Designing a minibinder against a DUF3240 family protein

The target is a DUF3240 family protein from Leptothrix ochracea: MSATATSVCLNLVLPLAMQDAVVDWLLGHPALQVEFSQHVVSARGPWVRLAPGEEEVQGSATRVQIQLIVERTLAQSITDEMERLFRGADGGYWLTPVERMGAFRVEGQQV

The starting binder has 70 residues: SSFLEEFREAMERFLERNPNFDRLSREDRRERLFEIYFSFQEDDRLDFEELVKLVREFLRYLRAIERAAQ

In silico complex, binder last:
């Protein structure tokens, strides 16, 4: 039984306009001191709502994907609160297990 | 916009008029603020751009309340 087996990668896929609000929320969240990364993605599929014009022509939507590595119960709390805050907005999330993680720099170590 | 001003006024009125607010648990205070938030989130005037602005404004109130509870 591994203690790190409870860590997950929370993946949020959101319209670009939501990015700043979500980042503000994550940075200000009282239970979080998390590292996260973000990048722009092109999203397709039956669940993606396309804006009239260029997105409908291309068949894809521009989104931002935000990734956080957090403990599983915290991830559930984050997603619950996001569902409350952003009810009705396009976007979603999924969790992937984290098999192993580490940092190259270890605080307190002398080299 | 006048929609965000309506929201601010509702939040300020609530905070000014609730004499027992500071005595509520942190979780109860959050739920009371969310009740106001949901009434504005459900408003038909709200489009996506306004929703993002509403969330950002609401988070300012949440942070202020949670910091005061420390």
């Amino acid at each position: 039984m591994s203690a790190t087996a409870t860590s997950v990668c929370l993946n949020l896929v959101l319209p670009l306009a939501m990015q700043d609000a979500v980042v503000d929320w994550l940075l200000g969240h009282p239970a979080l001191q998390v590292e996260f990364s973000q990048h722009v993605v092109s999203a397709r599929g039956p669940w993606v709502r396309l804006a009239p014009g260029e997105e409908e022509v291309q068949g894809s939507a521009t989104r931002v994907q935000i990734q956080l590595i957090v403990e599983r119960t915290l991830a559930q709390s984050i997603t619950d609160e996001m569902e409350r805050l952003f009810r009705g907005a396009d976007g979603g999330y999924w969790l992937t297990p984290v098999e192993r993680m580490g940092a190259f720099r270890v605080e307190g170590q002398q080299v | 916009s006048s929609f965000l001003e309506e929201f601010r006024e509702a939040m300020e009125r609530f905070l000014e008029r609730n004499p027992n607010f500071d005595r509520l648990s942190r979780e109860d205070r959050r739920e009371r603020l969310f009740e106001i938030y949901f009434s504005f989130q459900e408003d038909d005037r709200l489009d996506f751009e306004e929703l993002v602005k509403l969330v950002r404004e609401f988070l300012r109130y949440l942070r202020a309340i949670e910091r005061a509870a420390q």

The site spans two target helices and their neighbouring loops. Met18, Ala21, Trp25, Leu85 and Phe86 offer nonpolar surface, while Asp24, Glu81, Arg84 and Arg87 supply charges. The binder meets them with its second and third helices. Each mutant is made from, and compared with, the best design so far, called the current lead. All structures and binding effects here are computed predictions, not laboratory measurements.

We begin with Phe48Gln, in the binder's third helix, where phenylalanine rests against the target's Pro15, Ala17 and Met18. The change is predicted to improve binding greatly. Glutamine faces a different loop, hydrogen bonding to the backbone of target Gly88 and Asp90 and lying against Ala89 and Asp90. Binder Leu51 gains contacts too, although binder Arg56 loses its salt bridge to target Asp24. The amide probably helps by satisfying backbone groups that a phenyl ring cannot. This mutant becomes the current lead.

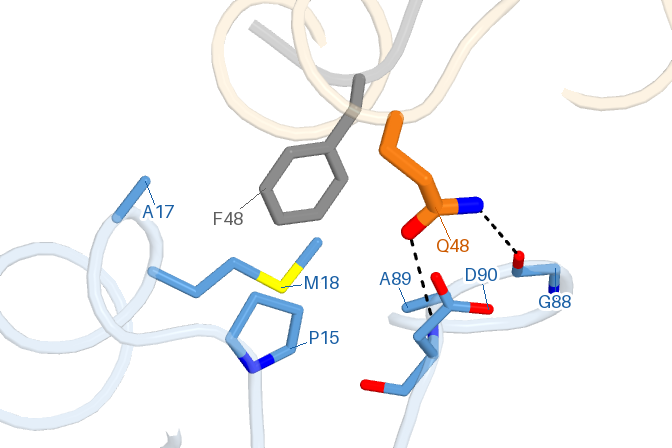
Phe48Gln, with the old side chain in gray, the new one in orange, and target Pro15, Ala17, Met18, Gly88, Ala89 and Asp90 in blue. In every panel, a dashed line is a polar contact in that particular model; only those that persist from model to model count as bonds in the text.

Val55Ile enlarges a third-helix residue that touches the target's Phe86. It is predicted to impair binding severely, and no reliable placement of the binder emerges. The space may be too tight for even one more carbon.

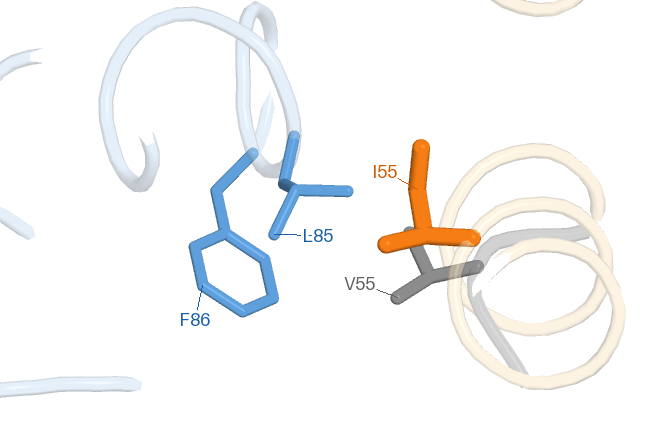
Val55Ile overlaid on the earlier design's pose, beside target Leu85 and Phe86.

In the second helix, Glu42Asp shortens an acid that forms a salt bridge with target Arg87. Predicted binding is essentially unchanged, so the current lead keeps glutamate. Aspartate makes the same bridge, perhaps because the flexible arginine can make up the distance.

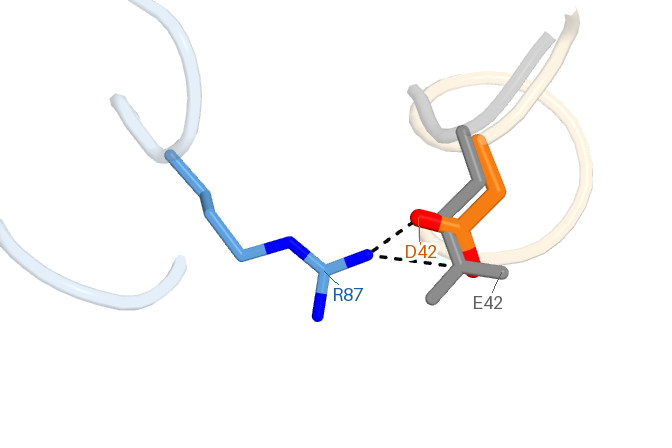
Glu42Asp and the target's Arg87.

Phe34Leu replaces a second-helix ring that lies against target Arg84 and Leu85. This is predicted to impair binding sharply. Leucine finds no lasting contact, the binder shifts, and its Leu59 loses touch with target Leu85. Being hydrophobic seems insufficient here without the reach and broad face of the ring.

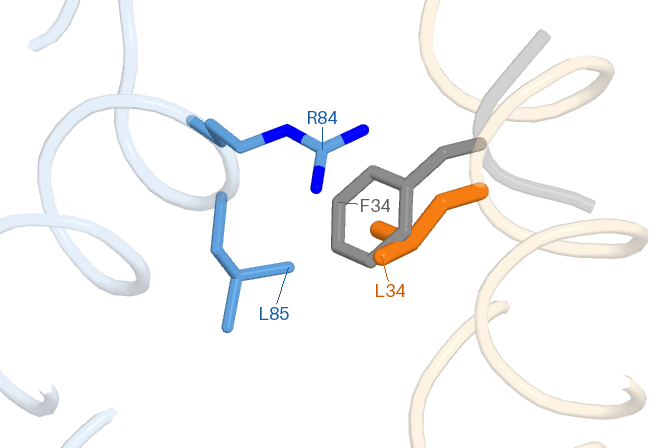
Phe34Leu with target Arg84 and Leu85.

One helical turn away, Glu31Tyr puts an aromatic residue in place of an acid paired with target Arg84. The mutant is predicted to impair binding heavily, and its bound arrangement is uncertain. Losing the charge pair is a likely cost, to which the ring's bulk may add.

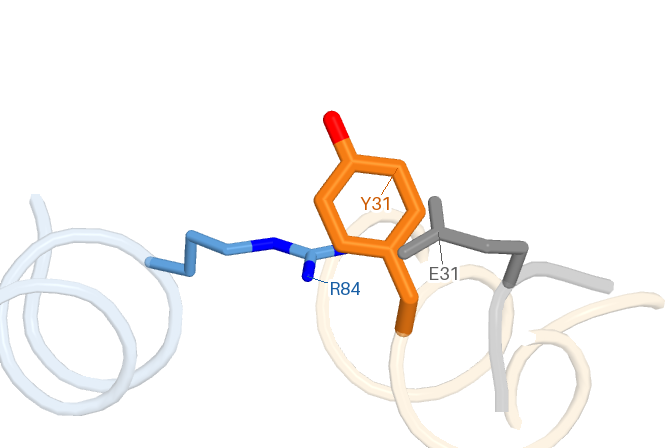
Glu31Tyr superimposed on the earlier pose, near target Arg84.

Tyr37Asp alters a second-helix residue that both leans on target Leu85 and hydrogen bonds to its backbone. The change is predicted to impair binding greatly. There is no dependable model of the complex, but a short, charged aspartate would presumably neither cover the leucine nor reach its backbone.

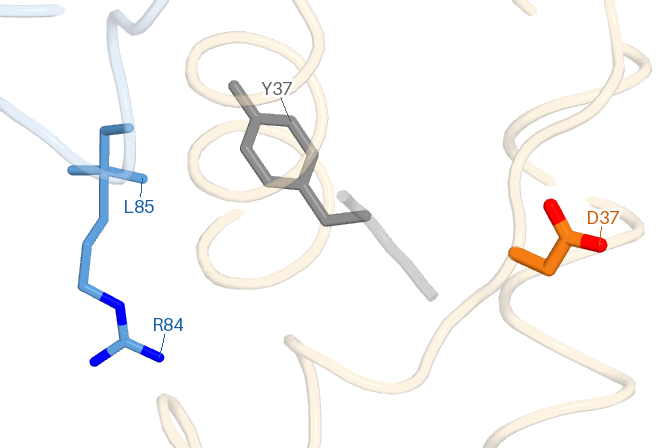
Tyr37Asp laid onto the earlier pose, with target Arg84 and Leu85.

Glu31Asp returns to the binder's partner for target Arg84, keeping the charge and removing one methylene group. It is predicted to impair binding severely, leaving the binder without a trustworthy position. The suggestion is that reach matters as well as charge here, although the same substitution is tolerated at binder position 42.

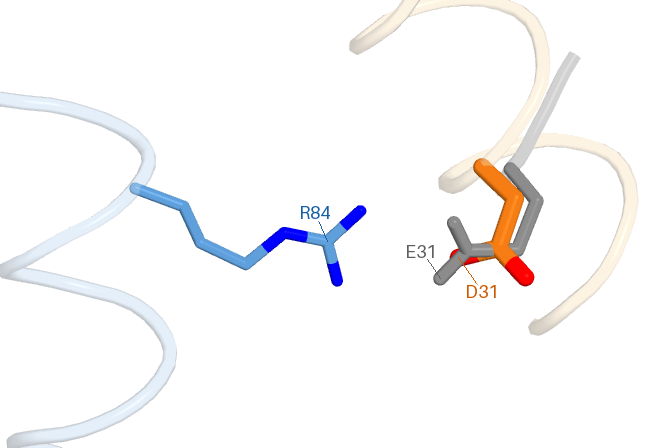
Glu31Asp overlaid on the earlier pose, beside target Arg84.

Leu51Ala trims a third-helix side chain that contacts the target's Met18, Gly88 and Ala89. Trimming it is predicted to impair binding. Alanine only grazes Met18, and binder Gln48 loses its backbone hydrogen bonds and now touches target Ala17. Gains elsewhere, including the restored bridge from binder Arg56 to target Asp24, do not compensate. Leucine probably helps hold Gln48 against the target loop.

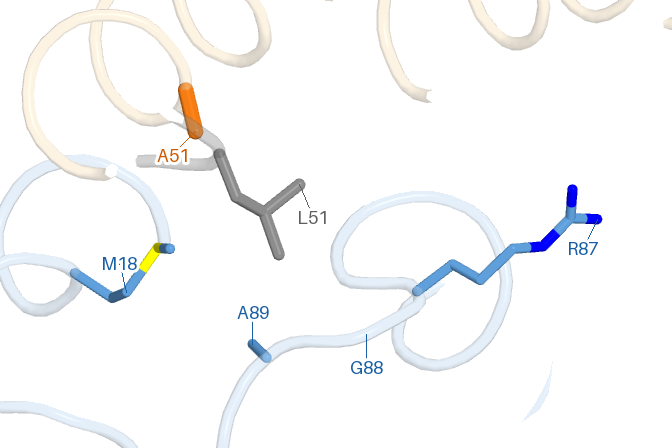
Leu51Ala among target Met18, Arg87, Gly88 and Ala89.

Arg30Asp reverses a charge in the second helix, where arginine pairs with target Glu81 but also sits near the positive target Arg84. The reversal is predicted to impair binding strongly, and no convincing complex results. A short acid may be repelled by Glu81 while offering nothing to replace the lost bridge.

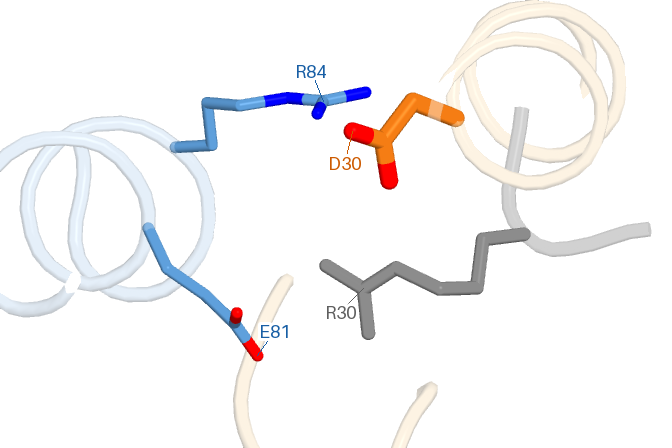
Arg30Asp superimposed on the earlier pose, with target Glu81 and Arg84.

Arg63Gln neutralises a third-helix residue that only brushes target Asp24 and Trp25 in the current lead. This change is predicted to impair binding greatly, and the binder cannot be placed reliably. Such light contacts do not explain the loss, though longer-range attraction to Asp24 could be involved.

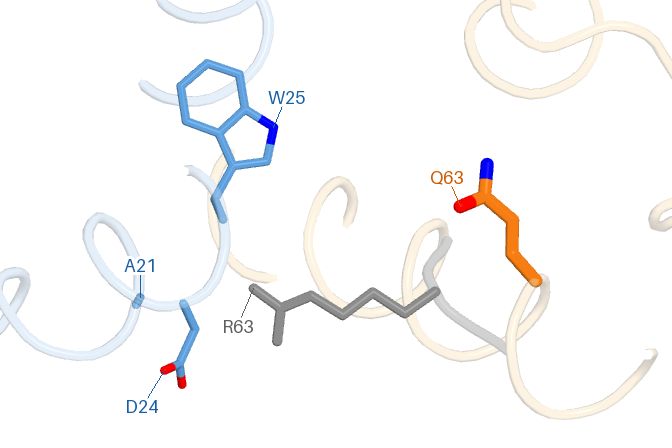
Arg63Gln laid onto the earlier pose, near target Ala21, Asp24 and Trp25.

With Glu31Thr, a small neutral residue replaces the acid that bridges to target Arg84. It is predicted to impair binding, though less than tyrosine or aspartate does. Threonine makes no persistent contact with the target. Together, these mutants suggest that the position needs glutamate's combination of length and charge.

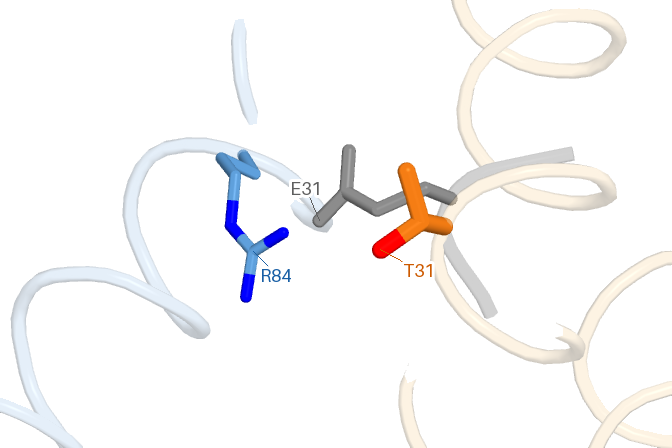
Glu31Thr and the target's Arg84.

Phe34Val puts a short, branched side chain where the ring meets target Arg84 and Leu85. Like leucine, valine is predicted to impair binding severely, this time with no well-defined bound arrangement. Both results point to a need for a large packing surface.

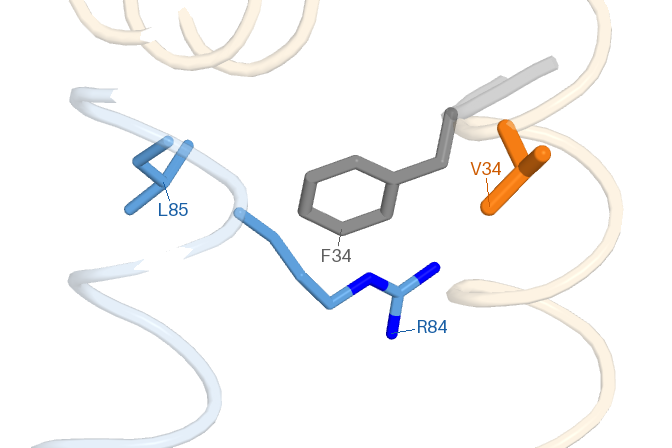
Phe34Val overlaid on the earlier pose, beside target Arg84 and Leu85.

Phe38His changes another second-helix ring, which rests on target Arg84 in the current lead. Binding is predicted to stay about the same, and the change is not kept. Histidine lies against target Arg87 instead, while binder Glu66 picks up contact with target Pro30. One modest ring contact appears to substitute for another.

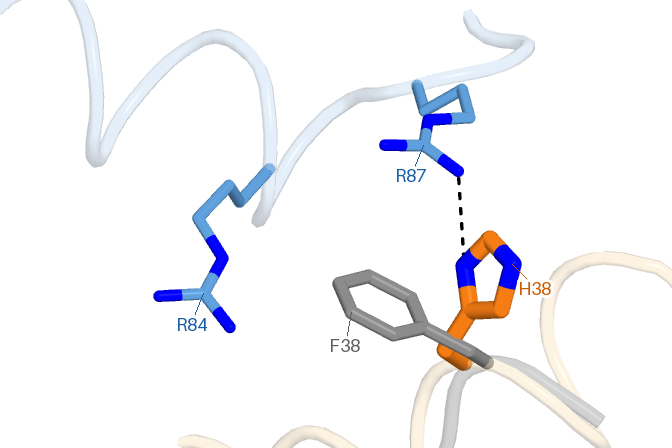
Phe38His with target Arg84 and Arg87.

Phe38Glu exchanges that same ring, resting on target Arg84, for an acid. The exchange is predicted to improve binding. Glutamate forms salt bridges with target Arg84 and Arg87, and binder Val55 and Glu66 gain contact with target Leu85 and Pro30, respectively. A negative charge probably suits this basic patch better than either ring. The current lead is now Phe48Gln/Phe38Glu.

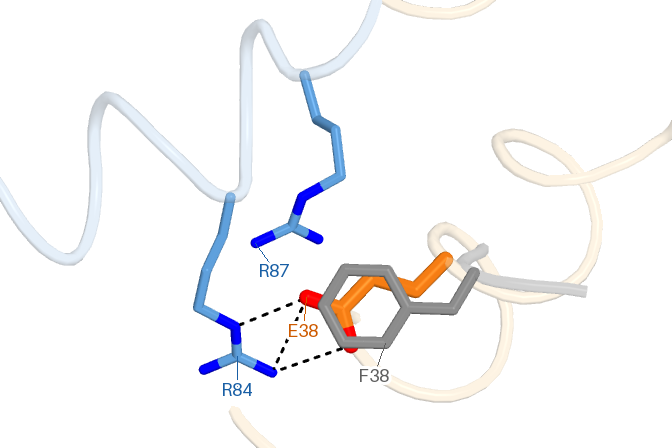
Phe38Glu beside target Arg84 and Arg87.

Arg63Phe removes an arginine that, in this current lead, forms a salt bridge with target Asp24. Its removal is predicted to impair binding greatly, and the modelled complex is unreliable. Since neither a polar nor an aromatic replacement serves, positive charge is the likely requirement.

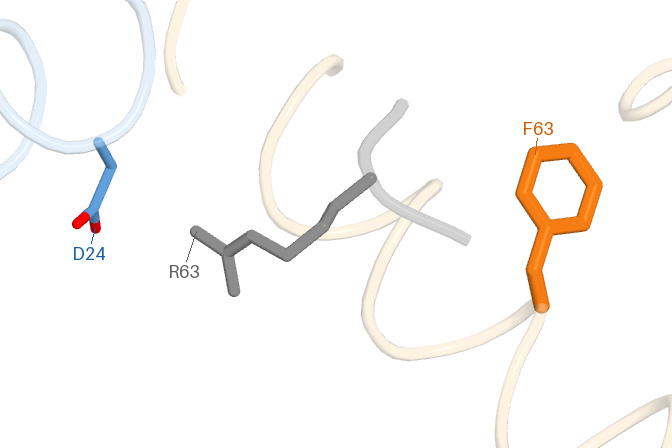
Arg63Phe superimposed on the earlier pose, near target Asp24.

Arg30Tyr places a phenol ring where the binder's arginine pairs with target Glu81. This change is predicted to improve binding, and it is kept. Tyrosine gives up the bridge and hydrogen bonds to target Trp25. Binder Arg26 gains a hydrogen bond to target His29, and binder Val52 and Val55 reach target Pro15 and Met18, respectively, while some packing by binder Leu51, Val55 and Glu66 is lost. The new hydrogen bonds may outweigh those losses, perhaps helped by removing a positive charge near target Arg84.

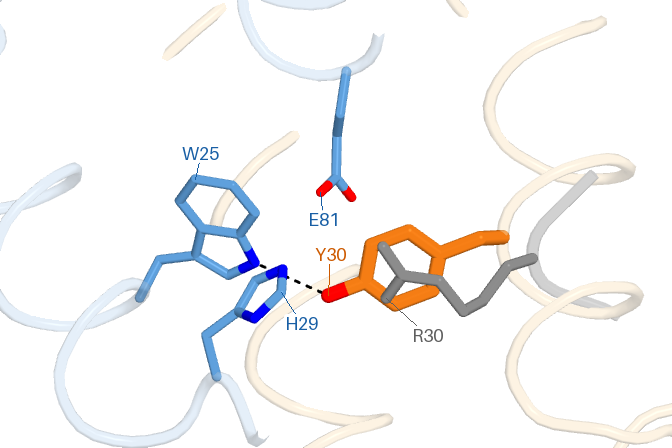
Arg30Tyr with target Trp25, His29 and Glu81.

The best design overall is Arg30Tyr/Phe38Glu/Phe48Gln. It has a confidently modelled interface and is predicted to bind far better than the starting binder.

Its sequence is: SSFLEEFREAMERFLERNPNFDRLSREDRYERLFEIYESFQEDDRLDQEELVKLVREFLRYLRAIERAAQ

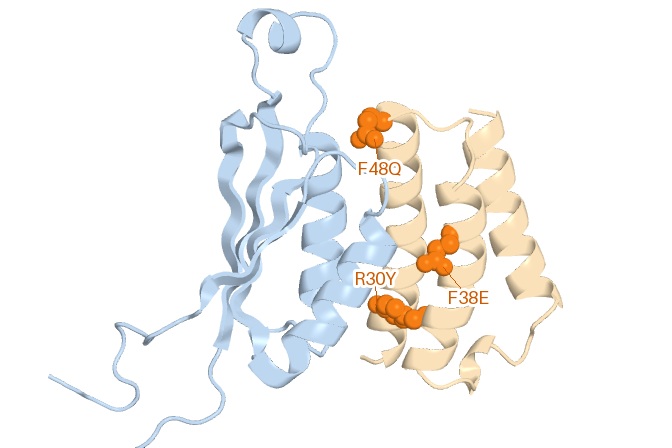
The whole final complex, with the target in pale blue, the binder in pale orange and the Arg30Tyr/Phe38Glu/Phe48Gln side chains as orange spheres.

On the binder's second helix, the predictions favor aromatic residues at positions 34 and 37 against target Leu85, with glutamates at 31 and 38 facing target Arg84. In the final model, binder Glu38 keeps only its bridge to that arginine, and binder Gln41, which is untested, hydrogen bonds to the nearby target backbone. Position 30 does best with a tyrosine that reaches target Trp25.

On the third helix, they favor glutamine at 48 to engage the target's loop backbone, leucine at 51 beside it, a compact valine at 55 against target Phe86, and arginine at 63 opposite target Asp24. They argue against shrinking the binder's packing residues at 34, 37 and 51, enlarging 55, replacing glutamate at 31 even with aspartate, putting a short acid at 30, or removing the positive charge at 63.